# Notebook: a nanobody against a DUF2007 domain-containing protein from Acidobacteriota

The surface covered here was a mixed one. An acid-rich loop near the target's N-terminus led into a strand, neighboring strands offered greasy and aromatic side chains, and the C-terminal tail lay along one edge. The binder was a nanobody, which met this surface with its three CDR loops and a little framework. The binding results below are computer estimates derived from predicted interfaces; nobody has tested them at the bench.

Target: MRRDPEEFGEEELELFYIAGRLQEAKKIEAILDGQGIDYAIQVEHYRAGVIFASVRAGAFFYALPAEAARSRETLKRLGYKVQEPLP

Starting binder: QVQLQESGGGLVQPGGSLRLSCAASGRSGILLAMGWFRQAPGKGREFVASIYVYFGTTDYTDSVKGRFTISRDNAKNTMYLQMNNLKPEDTATYYCARSSTASSLRRPEDYNHWGQGTQVTVSS

The two are predicted to dock like this:
């Protein structure tokens, strides 16, 4: 279920997916809700590219570490390119 | 709670080099970006450099491009600023900061945690 970031308290949240379009974000939300996963979304305007990045809007998906790992596994199985954990 | 601590400042001659470190104790909430700012006496806090944690994309103020390099070692929870070819106008207190947003990252308002600062003095 979608939560505000504050509902996770002081816990570390991991980024596990970035959706570049609203319809893609809604598909991800439906998948996560169907799996009973608690997650947060932040819409960010970020730079993508090598030399001079264009500003893009994206929905950034976060969860606690265990739920982020579950989410990555599920989304990879469904063919989505996830954001891997930080090294 | 995340606590940020800068180190590596000091006195250096023009043309010299310093490497600043920003060690974070703990991990909490969302971390998307980190940055370096500086403040000279009688001036406002100036953007120096930023890095997006997940992408590694960097940004620099024009006056430091080609001389300063921001980097991060995520395993050590530490950010660095390599400063080469230092000039007297680089003299300032340097602050590290972290952000839970990915917006412009050039303004102090874009950051929600700050270190206490480390002094860099470039003088002959």
């Amino acid at each position: 279920m979608r939560r505000d970031p504050e509902e996770f308290g002081e816990e570390e949240l991991e980024l596990f997916y970035i959706a570049g379009r609203l319809q893609e974000a809604k598909k991800i939300e439906a998948i996560l809700d169907g799996q009973g996963i608690d997650y947060a979304i932040q819409v960010e305007h970020y730079r993508a590219g090598v030399i001079f990045a264009s500003v893009r809007a994206g929905a950034f998906f976060y969860a606690l570490p265990a739920e982020a790992a579950r989410s990555r596994e599920t989304l990879k199985r469904l063919g989505y390119k996830v954001q891997e954990p930080l090294p | 709670q995340v606590q940020l601590q800068e180190s590596g400042g000091g006195l250096v001659q023009p043309g010299g080099s310093l490497r600043l470190s920003c060690a974070a104790s703990g991990r909490s909430g969302i971390l998307l970006a980190m940055g370096w700012f500086r403040q000279a006496p009688g001036k406002g806090r100036e953007f120096v450099a930023s890095i997006y944690v997940y992408f590694g994309t960097t940004d620099y103020t024009d006056s430091v491009k080609g001389r300063f390099t921001i980097s991060r070692d995520n395993a050590k929870n530490t950010m660095y600023l390599q400063m080469n070819n230092l000039k007297p106008e680089d003299t300032a207190t340097y602050y590290c900061a972290r952000s839970s947003t990915a917006s412009s990252l050039r303004r102090p308002e874009d950051y929600n945690h700050w270190g206490q600062g480390t002094q860099v003095t470039v003088s002959s």

Residues were numbered sequentially along each chain. In the starting model, the binder's CDR1 lay along the target's acidic loop: R27 sat against E12, S28 hydrogen-bonded to E10, and G29 paired backbone to backbone with E11 and L13. I30 rested on the target's P5, L13 and Y62, and L32 on E44 and F60. From CDR2, V53 and Y54 reached the target's L86, while F55 lay among I18, Y46 and F60. In CDR3, the backbones of S100 and A102 hydrogen-bonded to the target's Q42 and E44. This design was the first reference.

## Step 1: G29V + F55L

The substitutions fell in two loops. G29, in CDR1, made the backbone pairing with the target's E11 and L13; F55, in CDR2, lay against I18, Y46 and F60. The double variant was predicted to destabilize the complex severely, and the reference stayed as it was. The model gave no dependable placement for either new residue, so no new contacts could be read. A likely reason is that valine put a side chain where glycine had none, crowding the backbone pairing, though F55L may have contributed.

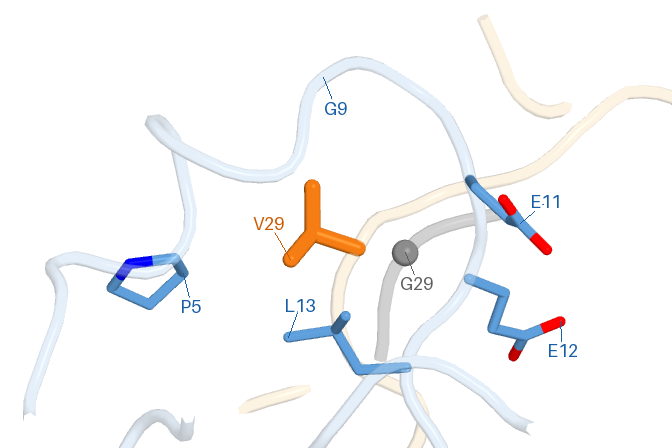
Close-up of G29V near the target's E11, E12 and L13, with the old side chain gray, the new one orange and the target's residues blue. Dashes in these pictures mark polar contacts in a single prediction; some don't hold up in repeat predictions, and the text doesn't count them.

## Step 2: I30W + Y52D + D59E

The binder's I30 touched the target's P5, L13 and Y62. In CDR2, Y52 made only faint contact with Y46 and R47, and D59 had no steady partner. The triple variant was a far poorer predicted binder, and the reference was kept. Its interface could not be modelled reliably. Tryptophan is much bulkier than isoleucine and may not have fitted beside L13 and Y62, but the three changes were not separated.

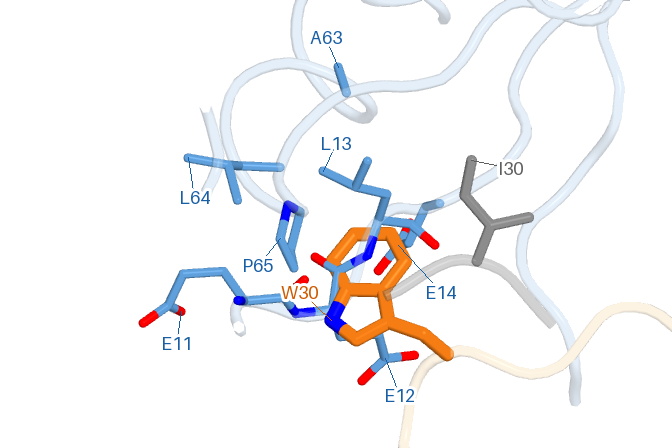
Close-up of I30W, laid onto the earlier design's pose, near the target's E11, L13 and E14.

## Step 3: S28A + D59N

The binder's S28 hydrogen-bonded to the target's E10, through both its backbone and its side chain. D59 still touched nothing steadily. The pair was a better predicted binder and became the new reference, carrying A28 and N59. A28 kept only light contact with the target's E10, E11 and E12, and N59 gained no steady contact. The listed contacts therefore did not explain the gain, since hydrogen bonds had been lost and none replaced them.

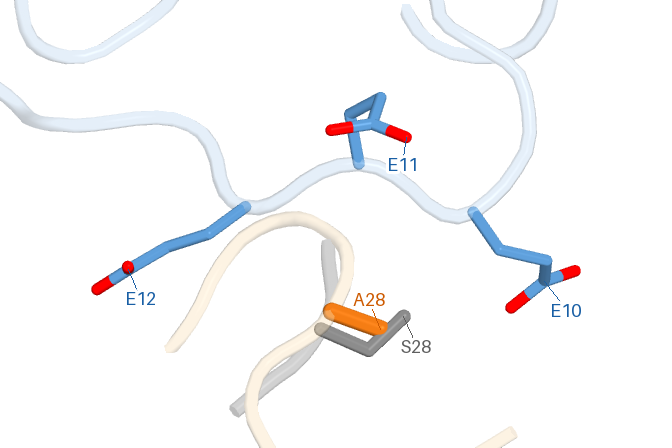
Close-up of S28A near the target's E10, E11 and E12.

## Step 4: R27K + L32F

Both substitutions were in CDR1. The binder's R27 lay against the target's E12, and L32 against E44 and F60. Together they were expected to give a much weaker binder, so the reference did not change. K27 shifted to the target's E10 and E11, and F32 kept F60 but lost E44. Elsewhere, Y54 lost its contact with Q83 and N74 its hydrogen bond to the backbone of P87. Lysine preserved the positive charge, so the larger ring at 32 may have disturbed the fit, but this remained a guess.

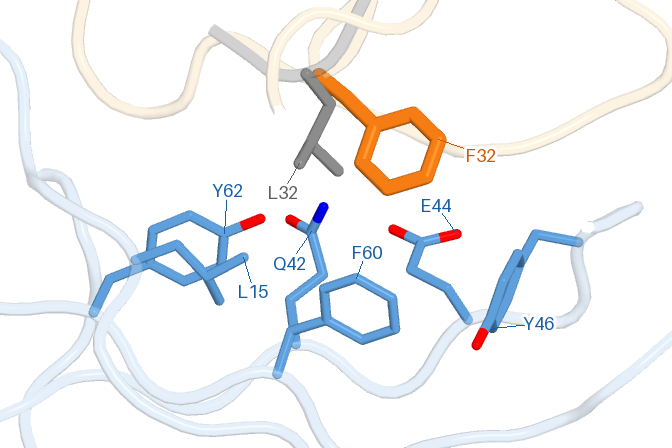
Close-up of L32F near the target's E44, Y46 and F60.

## Step 5: I30L + Y54F

In the reference, the binder's I30 rested on the target's L13 and Y62. Y54, in CDR2, hydrogen-bonded to the backbone of L15 and lay against L15, Q83 and L86. This pair was predicted to destabilize the complex by a wide margin and was set aside. Neither new side chain could be placed with confidence. Phenylalanine kept the aromatic ring but lacked tyrosine's hydroxyl, so the lost hydrogen bond to L15 was a plausible cause. I30L, a subtle change of shape, could not be excluded.

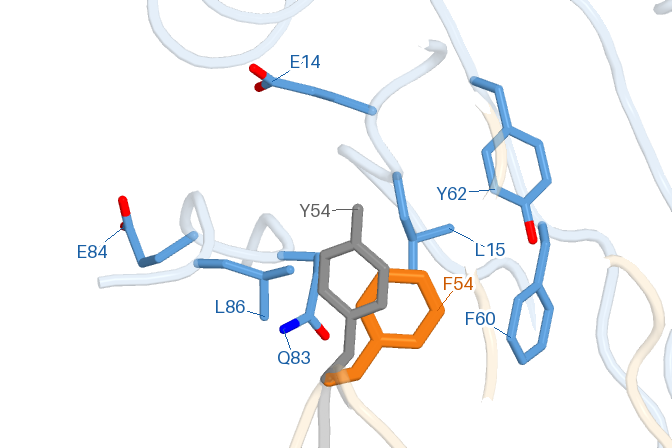
Close-up of Y54F, laid onto the earlier design's pose, near the target's L15, Q83 and L86.

## Step 6: Y54E + S100P + S103Y

Y54 again held its place against the target's L15, Q83 and L86. In CDR3, the backbone of S100 hydrogen-bonded to Q42, while S103 only grazed E44 and H45. The variant was a much poorer predicted binder, leaving the reference in place, and the model offered no trustworthy contacts for it. Glutamate removed the aromatic ring and brought negative charge to an acid-rich site, which probably hurt. The two CDR3 changes kept that from being certain.

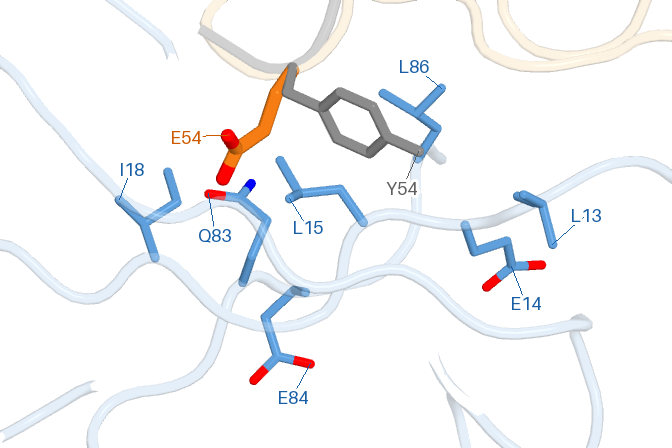
Close-up of Y54E, laid onto the earlier design's pose, near the target's L15, Q83, E84 and L86.

## Step 7: G29R + I30L

These neighbors in CDR1 had supplied the backbone pairing with the target's E11 and L13 (G29) and the greasy contact with L13 and Y62 (I30). The double variant was expected to be a far weaker binder, and the reference stood. No reliable pose emerged. Arginine's positive charge should have suited the nearby acids, so its bulk at a glycine position was the likelier problem, with I30L a possible contributor.

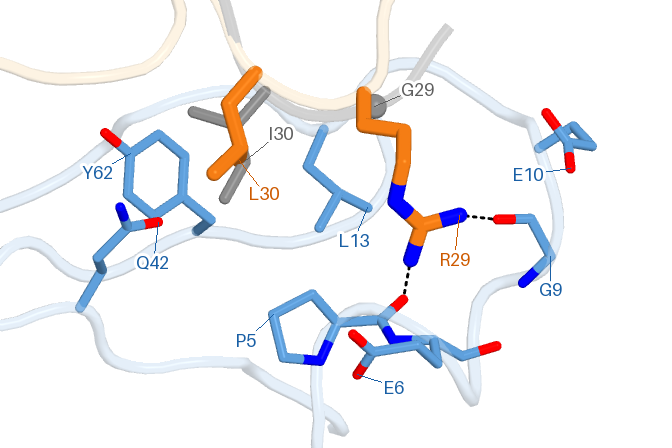
Close-up of G29R and I30L near the target's E10, L13 and Y62.

## Step 8: G29D + S103M

G29 was the backbone-pairing residue just described, and S103 lay at the edge of CDR3, lightly touching the target's E44 and H45. The outcome was a large predicted destabilization of the complex, with the reference unchanged. Contacts for D29 and M103 could not be assigned. Aspartate added both a side chain and a negative charge facing the target's acidic loop, a probable double penalty, although S103M was not tested apart from it.

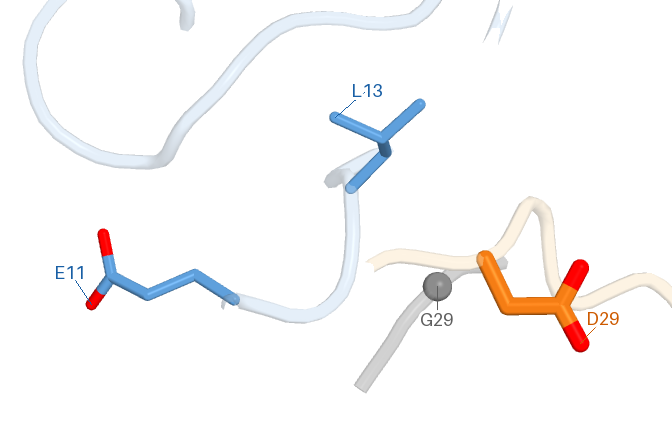
Close-up of G29D near the target's E11 and L13.

## Step 9: L31T + T101V + A102P

The binder's L31 had no steady partner, and T101 brushed the target's Q42 and E44. A102 lay against E44 and hydrogen-bonded to it through its backbone. As a set, the substitutions made a much poorer predicted binder, and the reference was retained. The model could not settle the interface. Proline restricts the backbone and may have kept CDR3 from its earlier shape, but the share of each change was unknown.

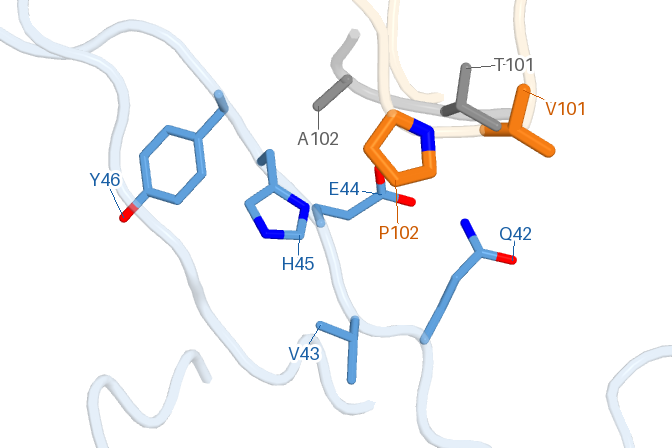
Close-up of A102P and T101V, laid onto the earlier design's pose, near the target's Q42, E44 and Y46.

## Step 10: L32R + Y54N + F55Q

Three greasy or aromatic binder residues were replaced by polar ones. L32 had touched the target's E44 and F60, Y54 had touched L15, Q83 and L86, and F55 had touched I18, Y46 and F60. The variant was predicted to destabilize the complex badly and was not carried forward. None of the new residues had a dependable position. Losing the tyrosine ring at 54, together with the greasy side chain at 32, was a reasonable explanation, but no single change could be blamed.

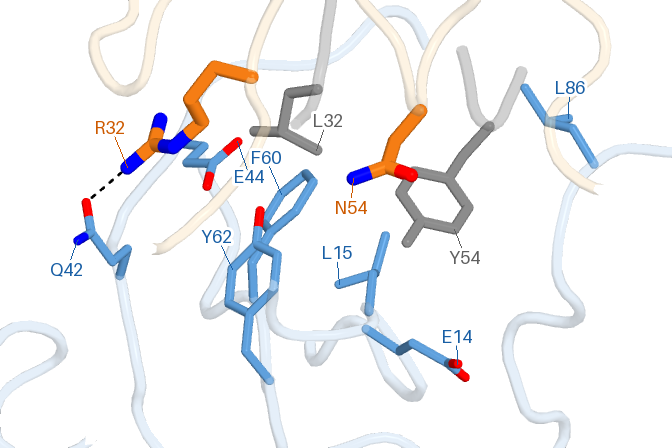
Close-up of Y54N and L32R near the target's L15, E44, F60 and L86.

## Step 11: A28S + Y52E + A102L

This set returned serine to position 28, where A28 had made only light contact with the target's acidic loop. Y52 grazed R47, and A102 sat against E44 with its backbone hydrogen bond. The variant was a better predicted binder, and S28, E52 and L102 all entered the reference. S28 hydrogen-bonded to the backbone of the target's E10, and E52 had no steady contact. L102 kept both interactions with E44 and added F60. Leucine's larger greasy surface may have helped, but the gain belonged to the set.

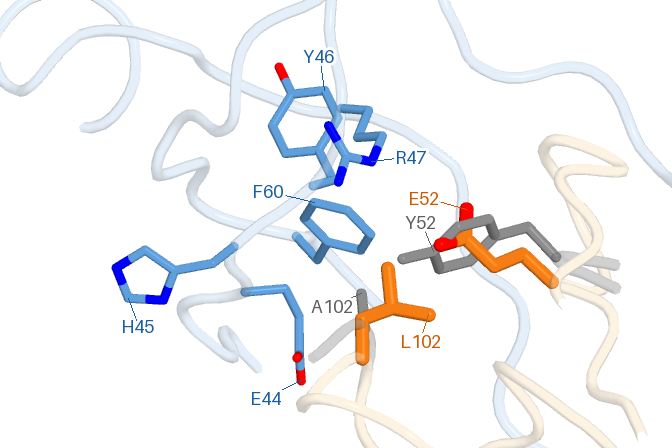
Close-up of A102L and Y52E near the target's E44, Y46, R47 and F60.

## Step 12: Y54A + L102V

Y54 still hydrogen-bonded to the backbone of the target's L15 and covered L15, Q83 and L86. L102 now reached E44 and F60. Their joint replacement was expected to weaken binding greatly, so the reference held. No firm contacts were modelled for A54 or V102. Alanine had neither ring nor hydroxyl to replace tyrosine's contacts, the likelier cause, while the shorter valine may also have cost something.

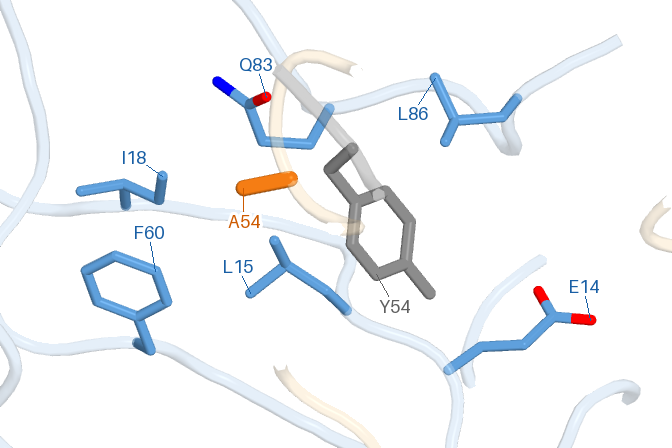
Close-up of Y54A near the target's L15, Q83 and L86.

## Step 13: R27H + G29W + Y54Q

The binder's R27 faced the target's E12, G29 paired with the backbones of E11 and L13, and Y54 spanned L15, Q83 and L86. The triple variant was a far poorer predicted binder than the reference, which remained in use. The complex was not modelled with any certainty. Tryptophan's great bulk at the glycine position was one probable cause; loss of the tyrosine ring was another.

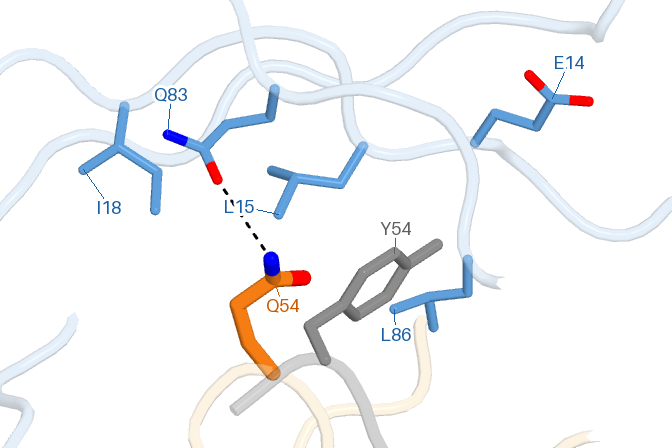
Close-up of Y54Q near the target's L15, Q83 and L86.

## Step 14: Y54I + L102R

Y54 and L102 held the same contacts as before: the first with the target's L15, Q83 and L86, the second with E44 and F60. Replacing both was predicted to be strongly destabilizing, and the reference was unchanged. Neither I54 nor R102 could be located reliably. Isoleucine was greasy but had no ring or hydroxyl, which suggested that grease alone did not suffice at 54. The effect of R102 remained unseparated.

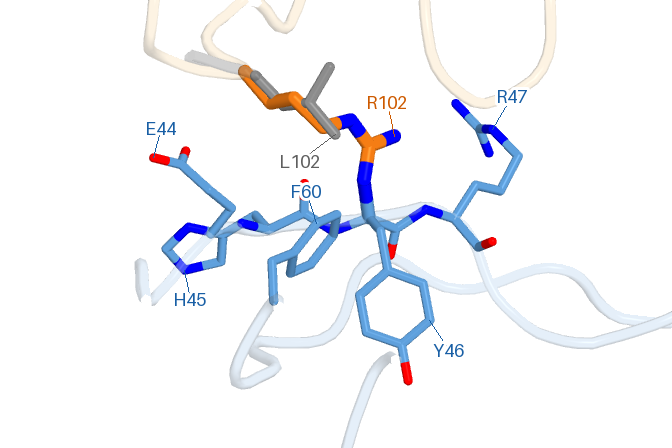
Close-up of L102R near the target's E44, Y46, R47 and F60.

## Step 15: F55R + S100D

F55 lay among the target's I18, Y46 and F60, and the backbone of S100 hydrogen-bonded to Q42. The pair was expected to be a stronger binder, and R55 and D100 joined the reference. R55 hydrogen-bonded to the backbone of the target's R47. D100 lost the bond to Q42 and only skimmed E44, while L102 gained contact with Y46. The new hydrogen bond and the wider reach of L102 may have outweighed the losses.

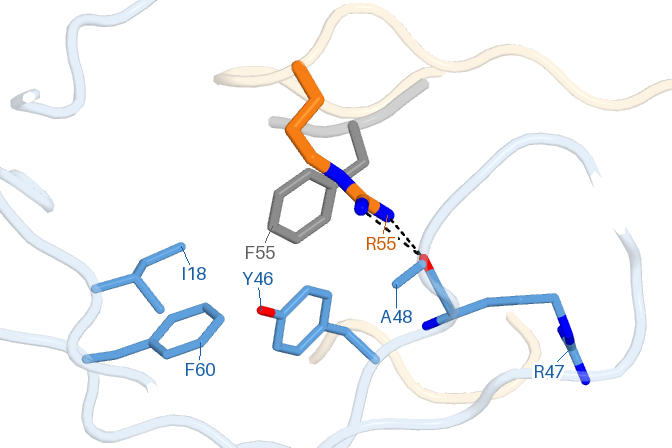
Close-up of F55R near the target's Y46, R47 and F60.

## Step 16: S28T + G29T

The binder's S28 hydrogen-bonded to the backbone of the target's E10, and G29 now paired with the backbones of E10, E11 and L13. This double variant was a much poorer predicted binder, and the reference was kept. T28 retained only light contacts, and T29 kept the pairing with L13 but lost it with E10 and E11. R27 also lost E12, and V53 lost P85. The added side chain at 29 probably disturbed the backbone pairing, though T28 was changed at the same time.

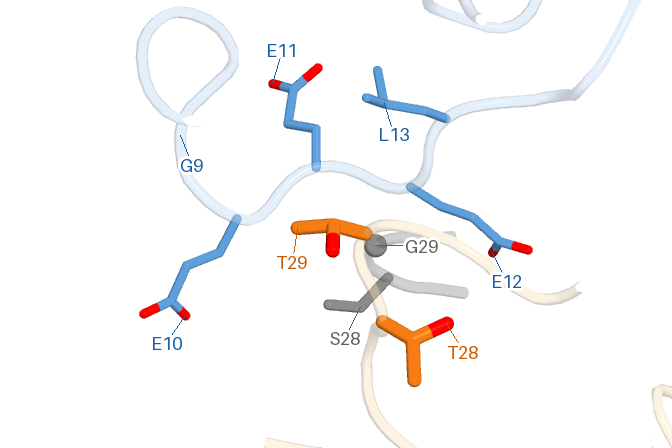
Close-up of G29T and S28T near the target's E10, E11, E12 and L13.

## The overall best

The best design was the one reached at step 15. It differed from the start by Y52E, F55R, D59N, S100D and A102L, and was a far better predicted binder than the starting nanobody.

Best binder: QVQLQESGGGLVQPGGSLRLSCAASGRSGILLAMGWFRQAPGKGREFVASIEVYRGTTNYTDSVKGRFTISRDNAKNTMYLQMNNLKPEDTATYYCARSDTLSSLRRPEDYNHWGQGTQVTVSS

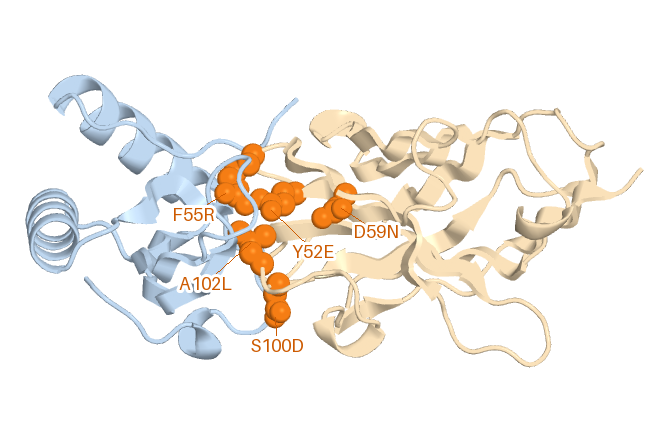
The whole final complex, with the target pale blue, the binder pale orange and the side chains that differ from the start shown as orange spheres.

## What this target wants from a binder

The predictions favored a bare glycine at position 29, against the target's E10, E11 and L13. Valine, arginine, aspartate, tryptophan and threonine all accompanied large losses, whatever their charge, so added side chains there are best avoided. Tyrosine at 54 looked equally valuable, with its ring near the C-terminal tail and its hydroxyl bonded to the backbone of L15; all six replacements appeared in failed sets. Every one of these variants had a partner change, so the evidence is consistent rather than isolated.

Around these two, the predictions favored isoleucine at 30 and leucine at 32, facing the target's L13, Y62 and F60, and a positive charge at 27, facing E12. Position 28 accepted serine or alanine. At 102, leucine covered Y46 and F60, while proline, valine and arginine came with losses. At 55, arginine did well by reaching the backbone of R47, whereas leucine and glutamine sat in failed sets. Position 100 accepted aspartate, but proline there is a doubtful choice.